The target is a DUF2218 domain-containing protein: MAVISQLTLETTEVQRVIKRLGNHWKHKFEVVEQDGKTLIPFSDTDNVLLSFNETHLFAKLTTVDSDATTKLQQVVLNHINRMANQEFDGTWVDAPSE

The starting antibody Fv, numbered sequentially along each chain, is: VH: QVQLQESGPGLVKPSETLSLTCTVSGFSIDDDPWHWVRQAPGKGLEWLGVIWSDGETDYNTPFTSRLTISVDTSKNQFSLKLSSVTAADTAVYYCAREEFTGLDHWGQGTLVTVSS VL: EIVLTQSPDFQSVTPKEKVTITCRASQSVDSSLHWYQQKPDQSPKLLIKHANTLASGIPSRFSGSGSGTDFTLTINSLEAEDAATYYCQQSLRFPLTFGQGTKLEIK

Here is the predicted structure of the unmutated complex.
Amino acid sequence: MAVISQLTLETTEVQRVIKRLGNHWKHKFEVVEQDGKTLIPFSDTDNVLLSFNETHLFAKLTTVDSDATTKLQQVVLNHINRMANQEFDGTWVDAPSE
Amino acid sequence: QVQLQESGPGLVKPSETLSLTCTVSGFSIDDDPWHWVRQAPGKGLEWLGVIWSDGETDYNTPFTSRLTISVDTSKNQFSLKLSSVTAADTAVYYCAREEFTGLDHWGQGTLVTVSS
Amino acid sequence: EIVLTQSPDFQSVTPKEKVTITCRASQSVDSSLHWYQQKPDQSPKLLIKHANTLASGIPSRFSGSGSGTDFTLTINSLEAEDAATYYCQQSLRFPLTFGQGTKLEIK
């Protein structure tokens, strides 16, 4: 069963951050941009979907198990912080599979 | 395969501007970010700054008034200018690419000597 | 800014021995800590990324461990070509910072 967790961060630099994340990872992963969203497939089983509005960045992390969740939650938040040059105080929230 | 090569004058007079260019091959410069790092003779590594493909920069604090990093996407190059140099700026200057958080590709480095 | 302090500054080592180098951060860098090797007159080379992941092409005798503020680079069964200076570097936040370096020489 896939584990789903979500991160919501308040920022007005969302498009710049998401572009930088996509550019950073596109040489390692097959990054897909569609309908204003950016999908970064870390593996066949693990990915993050990035989306935004005018004031928030949203990250939906899908992982194969809880070990992958813990590792990739940290990786994603740390990269967001770097791309924004800002230390967001975000907390990942578990979400039910649907 | 990514390759980075620094170029520019190896000798600069005090008070003048040090100017270097990094030529990138194997990747587009749009695959940011791109860094400059230096190393004074016999000393450790010192991070100078980073440029993103949109032209935004982040500089190490001591250099904010003297350092300019720029990008030329049409030539697949990024450049460093350090103004008002002194002998303390004598160092090997490296350009580097960050991929997945590490600086995993480095240029060969170029020695710049500041001497009267 | 985040200060990285390496220990020791210098170590004279015998081939085949296990070598341990430490890096301490002034505040937590989580796992955003990388290790580089630099041989004389060469560019730095990435050895370990994210505290414990071997970079591409690096021999398995190199390993890294730690998280937060305390990190270790280990060379199991040192070889002569491992004589070099080793740096830790944090990438959690700008400015990026390096440790002062640890020089390994062969006895």

Every structure and binding outcome here is computed rather than measured.

## Variant 1

This variant combines heavy E99D and light S91Y. Heavy Glu99 only grazes target His24, His27 and Lys28, while light Ser91 makes a backbone hydrogen bond to target Arg82. The predicted affinity flag points down against the incumbent, the best design so far, which remains the starting Fv. No reliable pose emerges, so neither swap can be singled out.

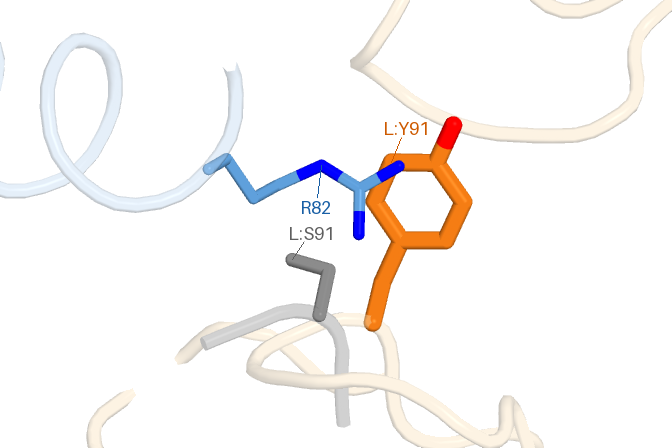
Light S91Y beside target Arg82, with the old side chain gray, the new one orange and the target blue. Dashes in these pictures mark polar contacts in a single prediction; a bond that most other predictions lack is treated as absent in the text.

## Variant 2

Heavy E99P changes the same glutamate, and light S32N replaces a serine that brushes target Asn78. Predicted affinity decreases relative to the incumbent. The new contacts are uncertain; proline could restrict the loop's backbone, but its effect is not isolated.

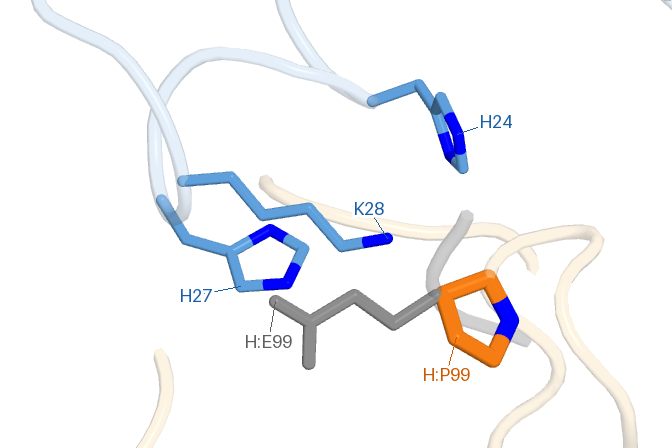
Heavy E99P with target His24, His27 and Lys28.

## Variant 3

Heavy D54Q replaces an aspartate salt-bridged to target Arg20, and heavy E99T replaces the loosely engaged Glu99. What the pair does, basically, is reduce predicted binding. The variant cannot be placed reliably, though losing two negative charges plausibly hurts against a surface rich in arginine and lysine.

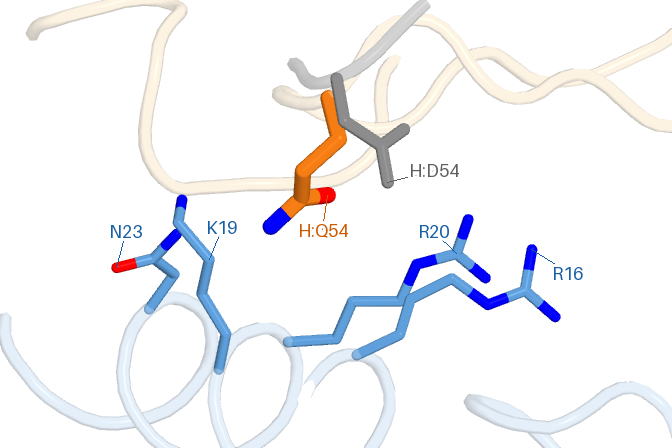
Heavy D54Q, overlaid on the incumbent's pose, near target Arg16 and Arg20.

## Variant 4

Heavy E98T acts alone on a glutamate that rests against target His24 and forms a salt bridge with target Arg82. I'd call it a predicted loser for binding. There is no dependable pose, but threonine is shorter and neutral, so the missing charge pair is a likely cause.

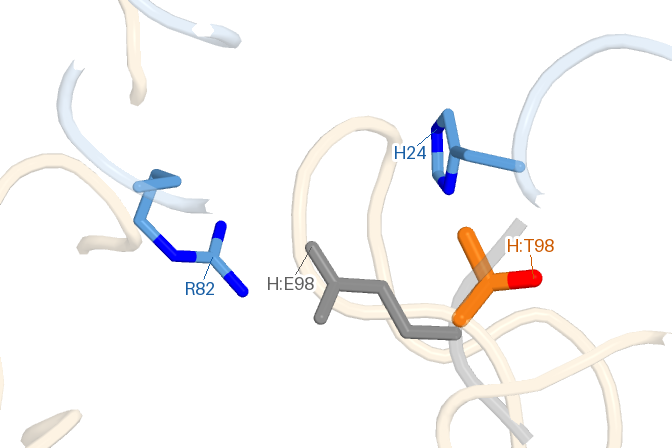
Heavy E98T, overlaid on the incumbent's pose, with target His24 and Arg82.

## Variant 5

Heavy S53R changes a serine with no steady target contact, and heavy F100P removes a ring lying against target Trp25 and Phe29. Computed affinity is flagged as lower. The pose is unresolved, and the added positive charge, the lost ring or a stiffer loop could each contribute.

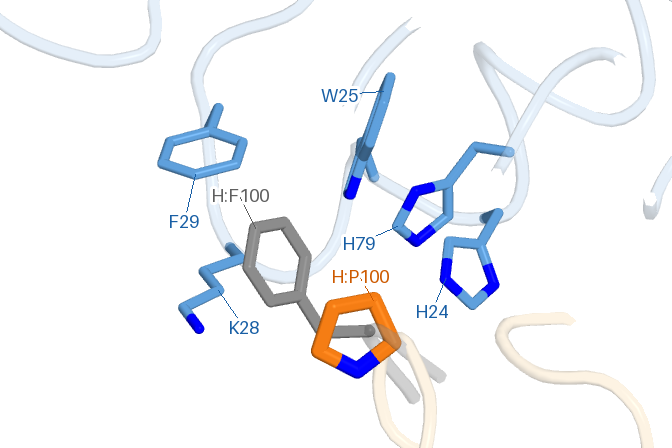
Heavy F100P among target His24, Trp25, Lys28 and Phe29.

## Variant 6

Heavy E98Q and light S91Y alter two partners of target Arg82, one a salt bridge and the other a backbone hydrogen bond. Modelled affinity falls below the incumbent's, with no trustworthy pose. Glutamine keeps glutamate's length without its charge, but the accompanying tyrosine prevents a clean test of charge.

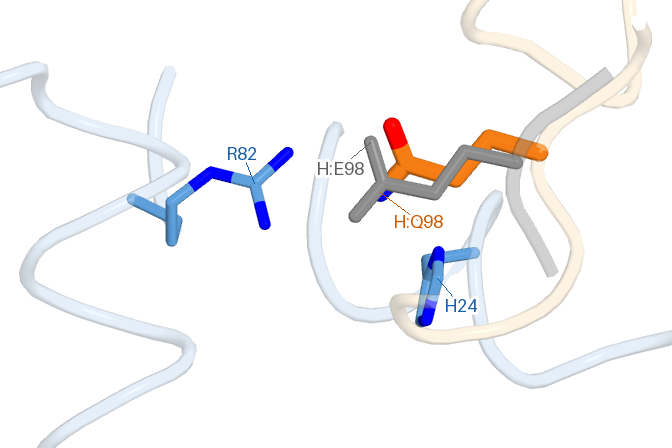
Heavy E98Q, overlaid on the incumbent's pose, with target His24 and Arg82.

## Variant 7

Light S32R puts a long, positive side chain where serine skims target Asn78. Its basic effect is to weaken predicted binding. No settled contacts explain this, although repulsion from target Arg82 is one possibility.

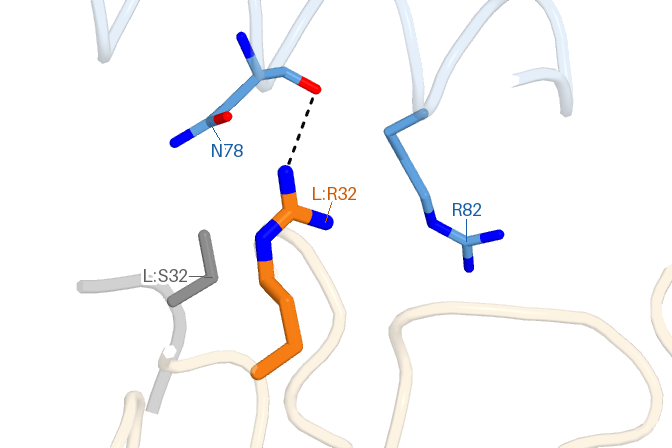
Light S32R with target Asn78 and Arg82.

## Variant 8

Heavy F100L trades the ring against target Trp25 and Phe29 for a smaller, branched hydrophobic group. I'd put this swap among the predicted losers. Its placement is uncertain, but the result suggests that hydrophobicity alone cannot stand in for phenylalanine's shape.

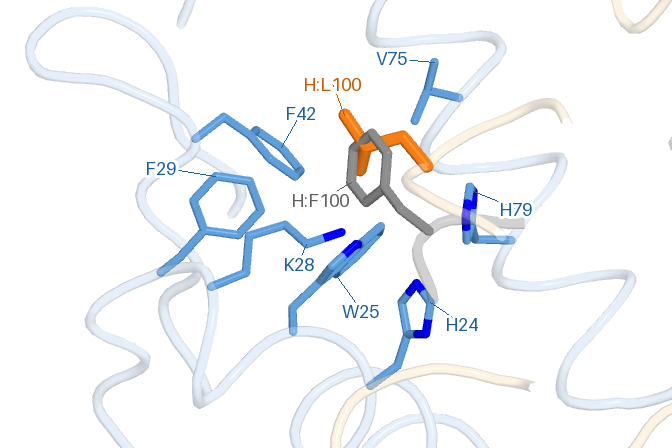
Heavy F100L among target His24, Trp25, Phe29 and His79.

## Variant 9

Heavy E98N puts a short amide in place of the glutamate contacting target His24 and Arg82. The flag on predicted affinity is down, and the pose is unreliable. Every neutral replacement here has fared worse, two of them unaccompanied, which suggests that the salt bridge matters.

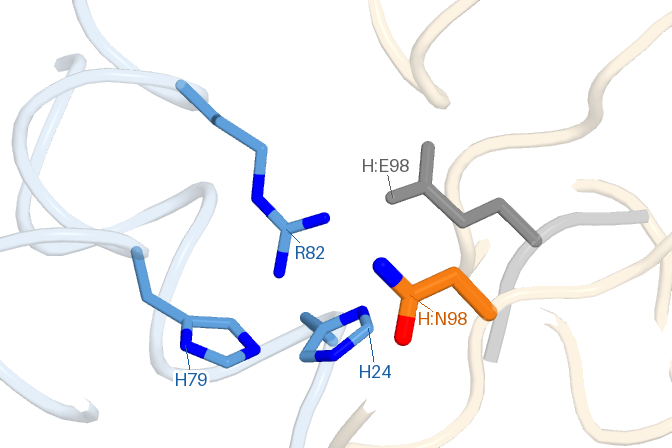
Heavy E98N with target His24, His79 and Arg82.

## Variant 10

Heavy F100E replaces the ring against target Trp25 and Phe29 with an acid. Predicted affinity roughly matches the incumbent's, so the starting design stays. Heavy Glu100 lies against target Lys28 and forms a salt bridge with it, while heavy Ser53 gains a hydrogen bond to target Asn23. These polar contacts seem to offset the lost aromatic packing.

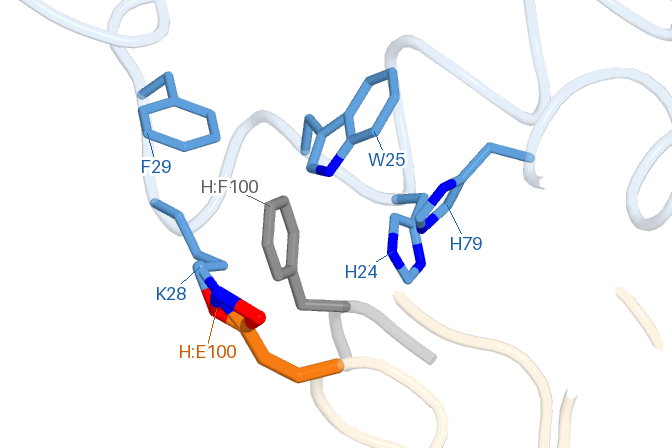
Heavy F100E with target Trp25, Lys28 and Phe29.

## Variant 11

Heavy W52D removes a tryptophan nestled against target Arg20 and Met83. What it does, in short, is lower expected binding. No firm pose results. An acid might seem suited to a neighbouring arginine, but it probably cannot replace the broad packing surface of the indole ring.

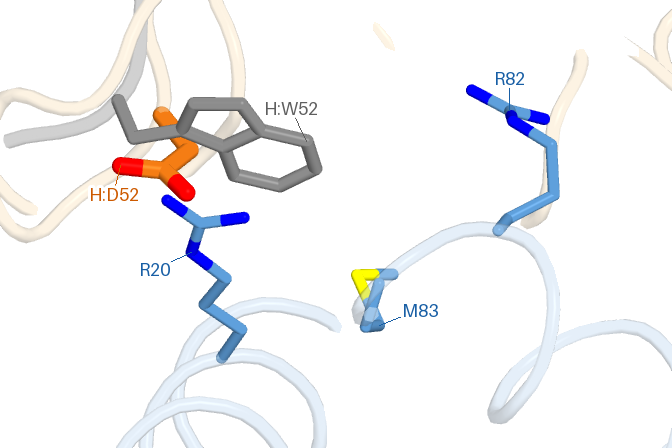
Heavy W52D, overlaid on the incumbent's pose, with target Arg20, Arg82 and Met83.

## Variant 12

Heavy T101D and heavy L103F come together. Heavy Thr101 has only glancing contact with target His24, His79 and Arg82, and heavy Leu103 has no steady partner on the target. I'd call the pair a predicted winner, and both swaps enter the incumbent.

Heavy Asp101 forms a salt bridge with target Lys28, while heavy Phe103 makes no lasting target contact. Heavy Phe100 moves from target Trp25 and Phe29 onto target His24, His79 and Arg82. The new charge pair is a tempting explanation, but L103F could help by reshaping the loop, so the credit stays shared.

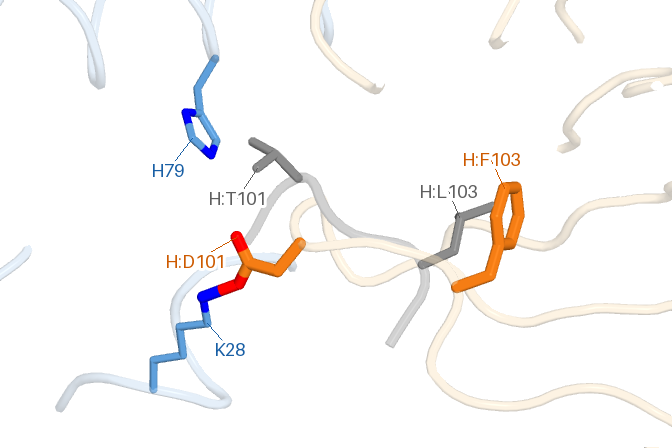
Heavy T101D and L103F with target Lys28 and His79.

## Variant 13

Heavy D54W removes an aspartate now salt-bridged to target Arg16 and Arg20. Heavy F100S removes the ring now contacting target His24, His79, Arg82 and Met83. Predicted affinity is flagged sharply down, and the incumbent stands. No credible pose remains, and giving up two well-connected side chains at once probably accounts for the large drop.

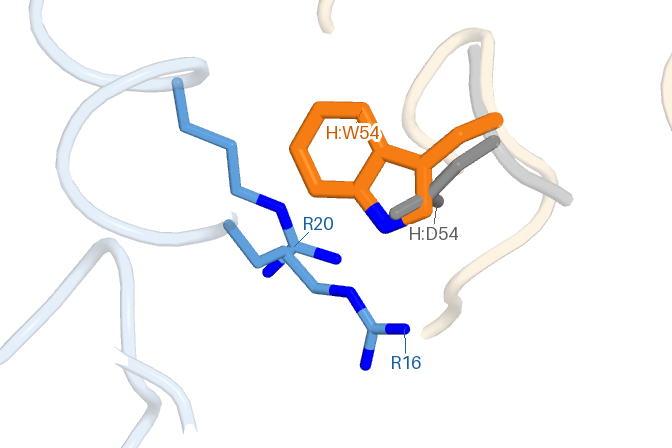
Heavy D54W, overlaid on the incumbent's pose, with target Arg16 and Arg20.

## Variant 14

Heavy D32H changes an aspartate that just reaches target Asn23, and heavy D58S changes one that sits against target Asn85 and hydrogen-bonds to it. Computed affinity decreases relative to the incumbent, so neither is kept.

Heavy His32 finds no steady partner, and heavy Ser58 scarcely meets target Asn85. The pose shifts, adding hydrogen bonds from heavy Glu56 to target Asn85 and from heavy Glu99 to target His27. However, heavy Phe100 leaves target Arg82 and Met83, and heavy Asp101 loses its bridge to target Lys28. The losses apparently outweigh the gains.

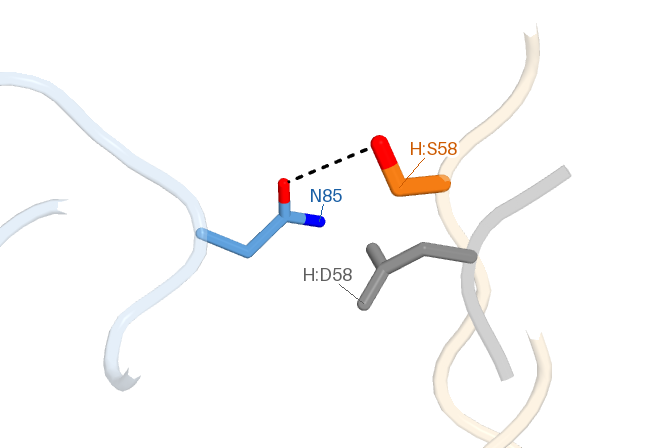
Heavy D58S with target Asn85.

## Variant 15

Light L92Y enlarges a leucine seated against target Asn78. Basically, it reduces modelled binding, and leucine stays. The tyrosine only grazes target Asn78, Arg82 and Glu87, and heavy Phe100 loses contact with target His24. The larger, flatter side chain probably fits this spot less snugly.

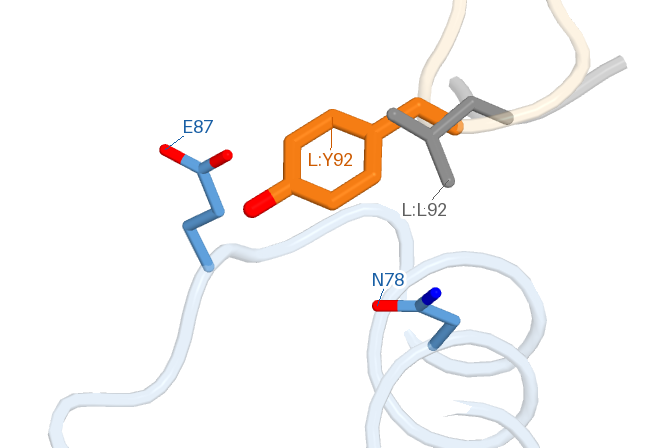
Light L92Y with target Asn78 and Glu87.

## Variant 16

Heavy D32Y replaces the aspartate that lightly touches target Asn23. I'd call it a predicted winner by a wide margin, and it joins the incumbent.

Heavy Tyr32 both presses against target His27 and hydrogen-bonds to it, while heavy Phe27 gives up that histidine. Heavy Asp31 gains packing with target Lys26 and a backbone hydrogen bond to target His27. Heavy Phe100 regains target Trp25 and leaves target His79 and Arg82. This swap is isolated and earns the credit, probably because tyrosine offers both a ring and a hydroxyl where aspartate contributed little.

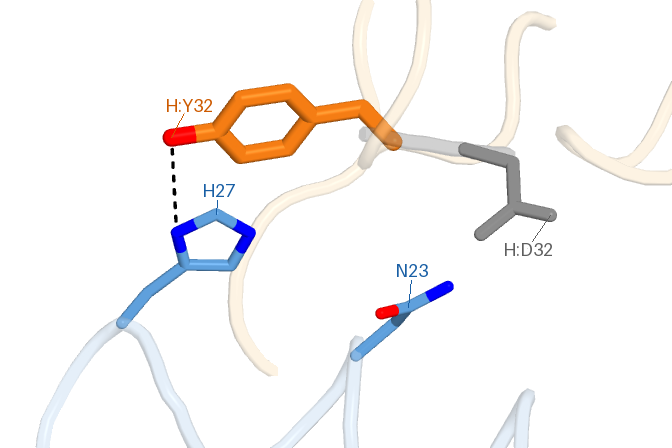
Heavy D32Y with target Asn23 and His27.

## Variant 17

Heavy F100D replaces the ring now against target His24, Trp25 and Lys28, and light L96F enlarges a leucine at the fringe of target Arg82. The predicted affinity flag points up, and both swaps are kept.

Heavy Asp100 rests against target Lys28 and forms a salt bridge with it, while light Phe96 settles against target Arg82. Aromatic rings generally suit arginine's flat, charged end. Either swap may help: glutamate at heavy position 100 was about neutral in an earlier background, so the acid cannot be assumed to supply the gain.

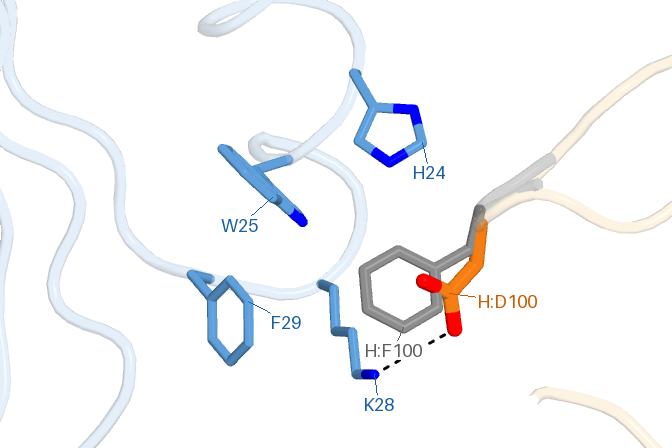
Heavy F100D with target His24, Trp25, Lys28 and Phe29.

## What this target favors

The best design carries heavy D32Y, F100D, T101D and L103F with light L96F. It is predicted to bind far better than the start, through a confidently modelled interface.

Its sequence is: VH: QVQLQESGPGLVKPSETLSLTCTVSGFSIDDYPWHWVRQAPGKGLEWLGVIWSDGETDYNTPFTSRLTISVDTSKNQFSLKLSSVTAADTAVYYCAREEDDGFDHWGQGTLVTVSS VL: EIVLTQSPDFQSVTPKEKVTITCRASQSVDSSLHWYQQKPDQSPKLLIKHANTLASGIPSRFSGSGSGTDFTLTINSLEAEDAATYYCQQSLRFPFTFGQGTKLEIK

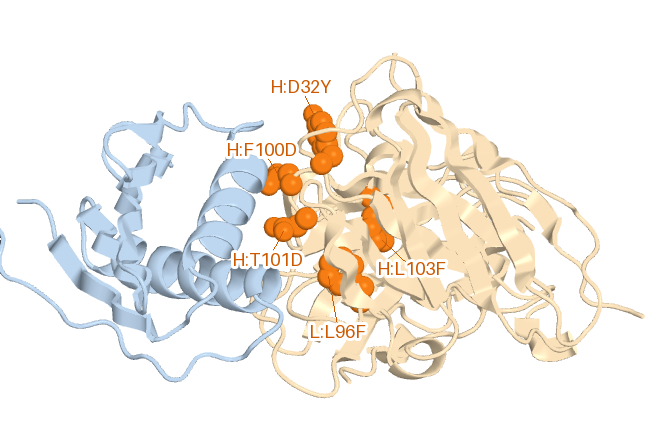
The whole final complex, with the target pale blue, the binder pale orange and the changed side chains as orange spheres.

The predictions favor acids facing the target's positive residues. Heavy Asp31 pairs with target Lys26, heavy Asp54 with target Arg20, and heavy Asp100 with target Lys28. Heavy Glu98 and Asp101 both pair with target Arg82, the aspartate having changed partners and also hydrogen-bonding to target His79. Elsewhere, heavy Asp58 hydrogen-bonds to target Asn85, light Asp30 does so to target Gln74 and Asn78, and light Arg93 complements target Glu87.

They also favor well-placed rings: heavy Tyr32 on target His27, heavy Trp52 on target Arg20 and Met83, and light Phe94 and Phe96 on target Arg82. Heavy position 100 accommodates either phenylalanine or an acid, whereas leucine fares worse.

They argue against neutralizing heavy Glu98, trading heavy Trp52 for aspartate, putting arginine at light position 32, or enlarging light Leu92 to tyrosine. Swaps at heavy Asp54, Asp58 and Glu99 and at light Ser91 appear only in losing pairs, so the case for preserving each of those residues is more tentative.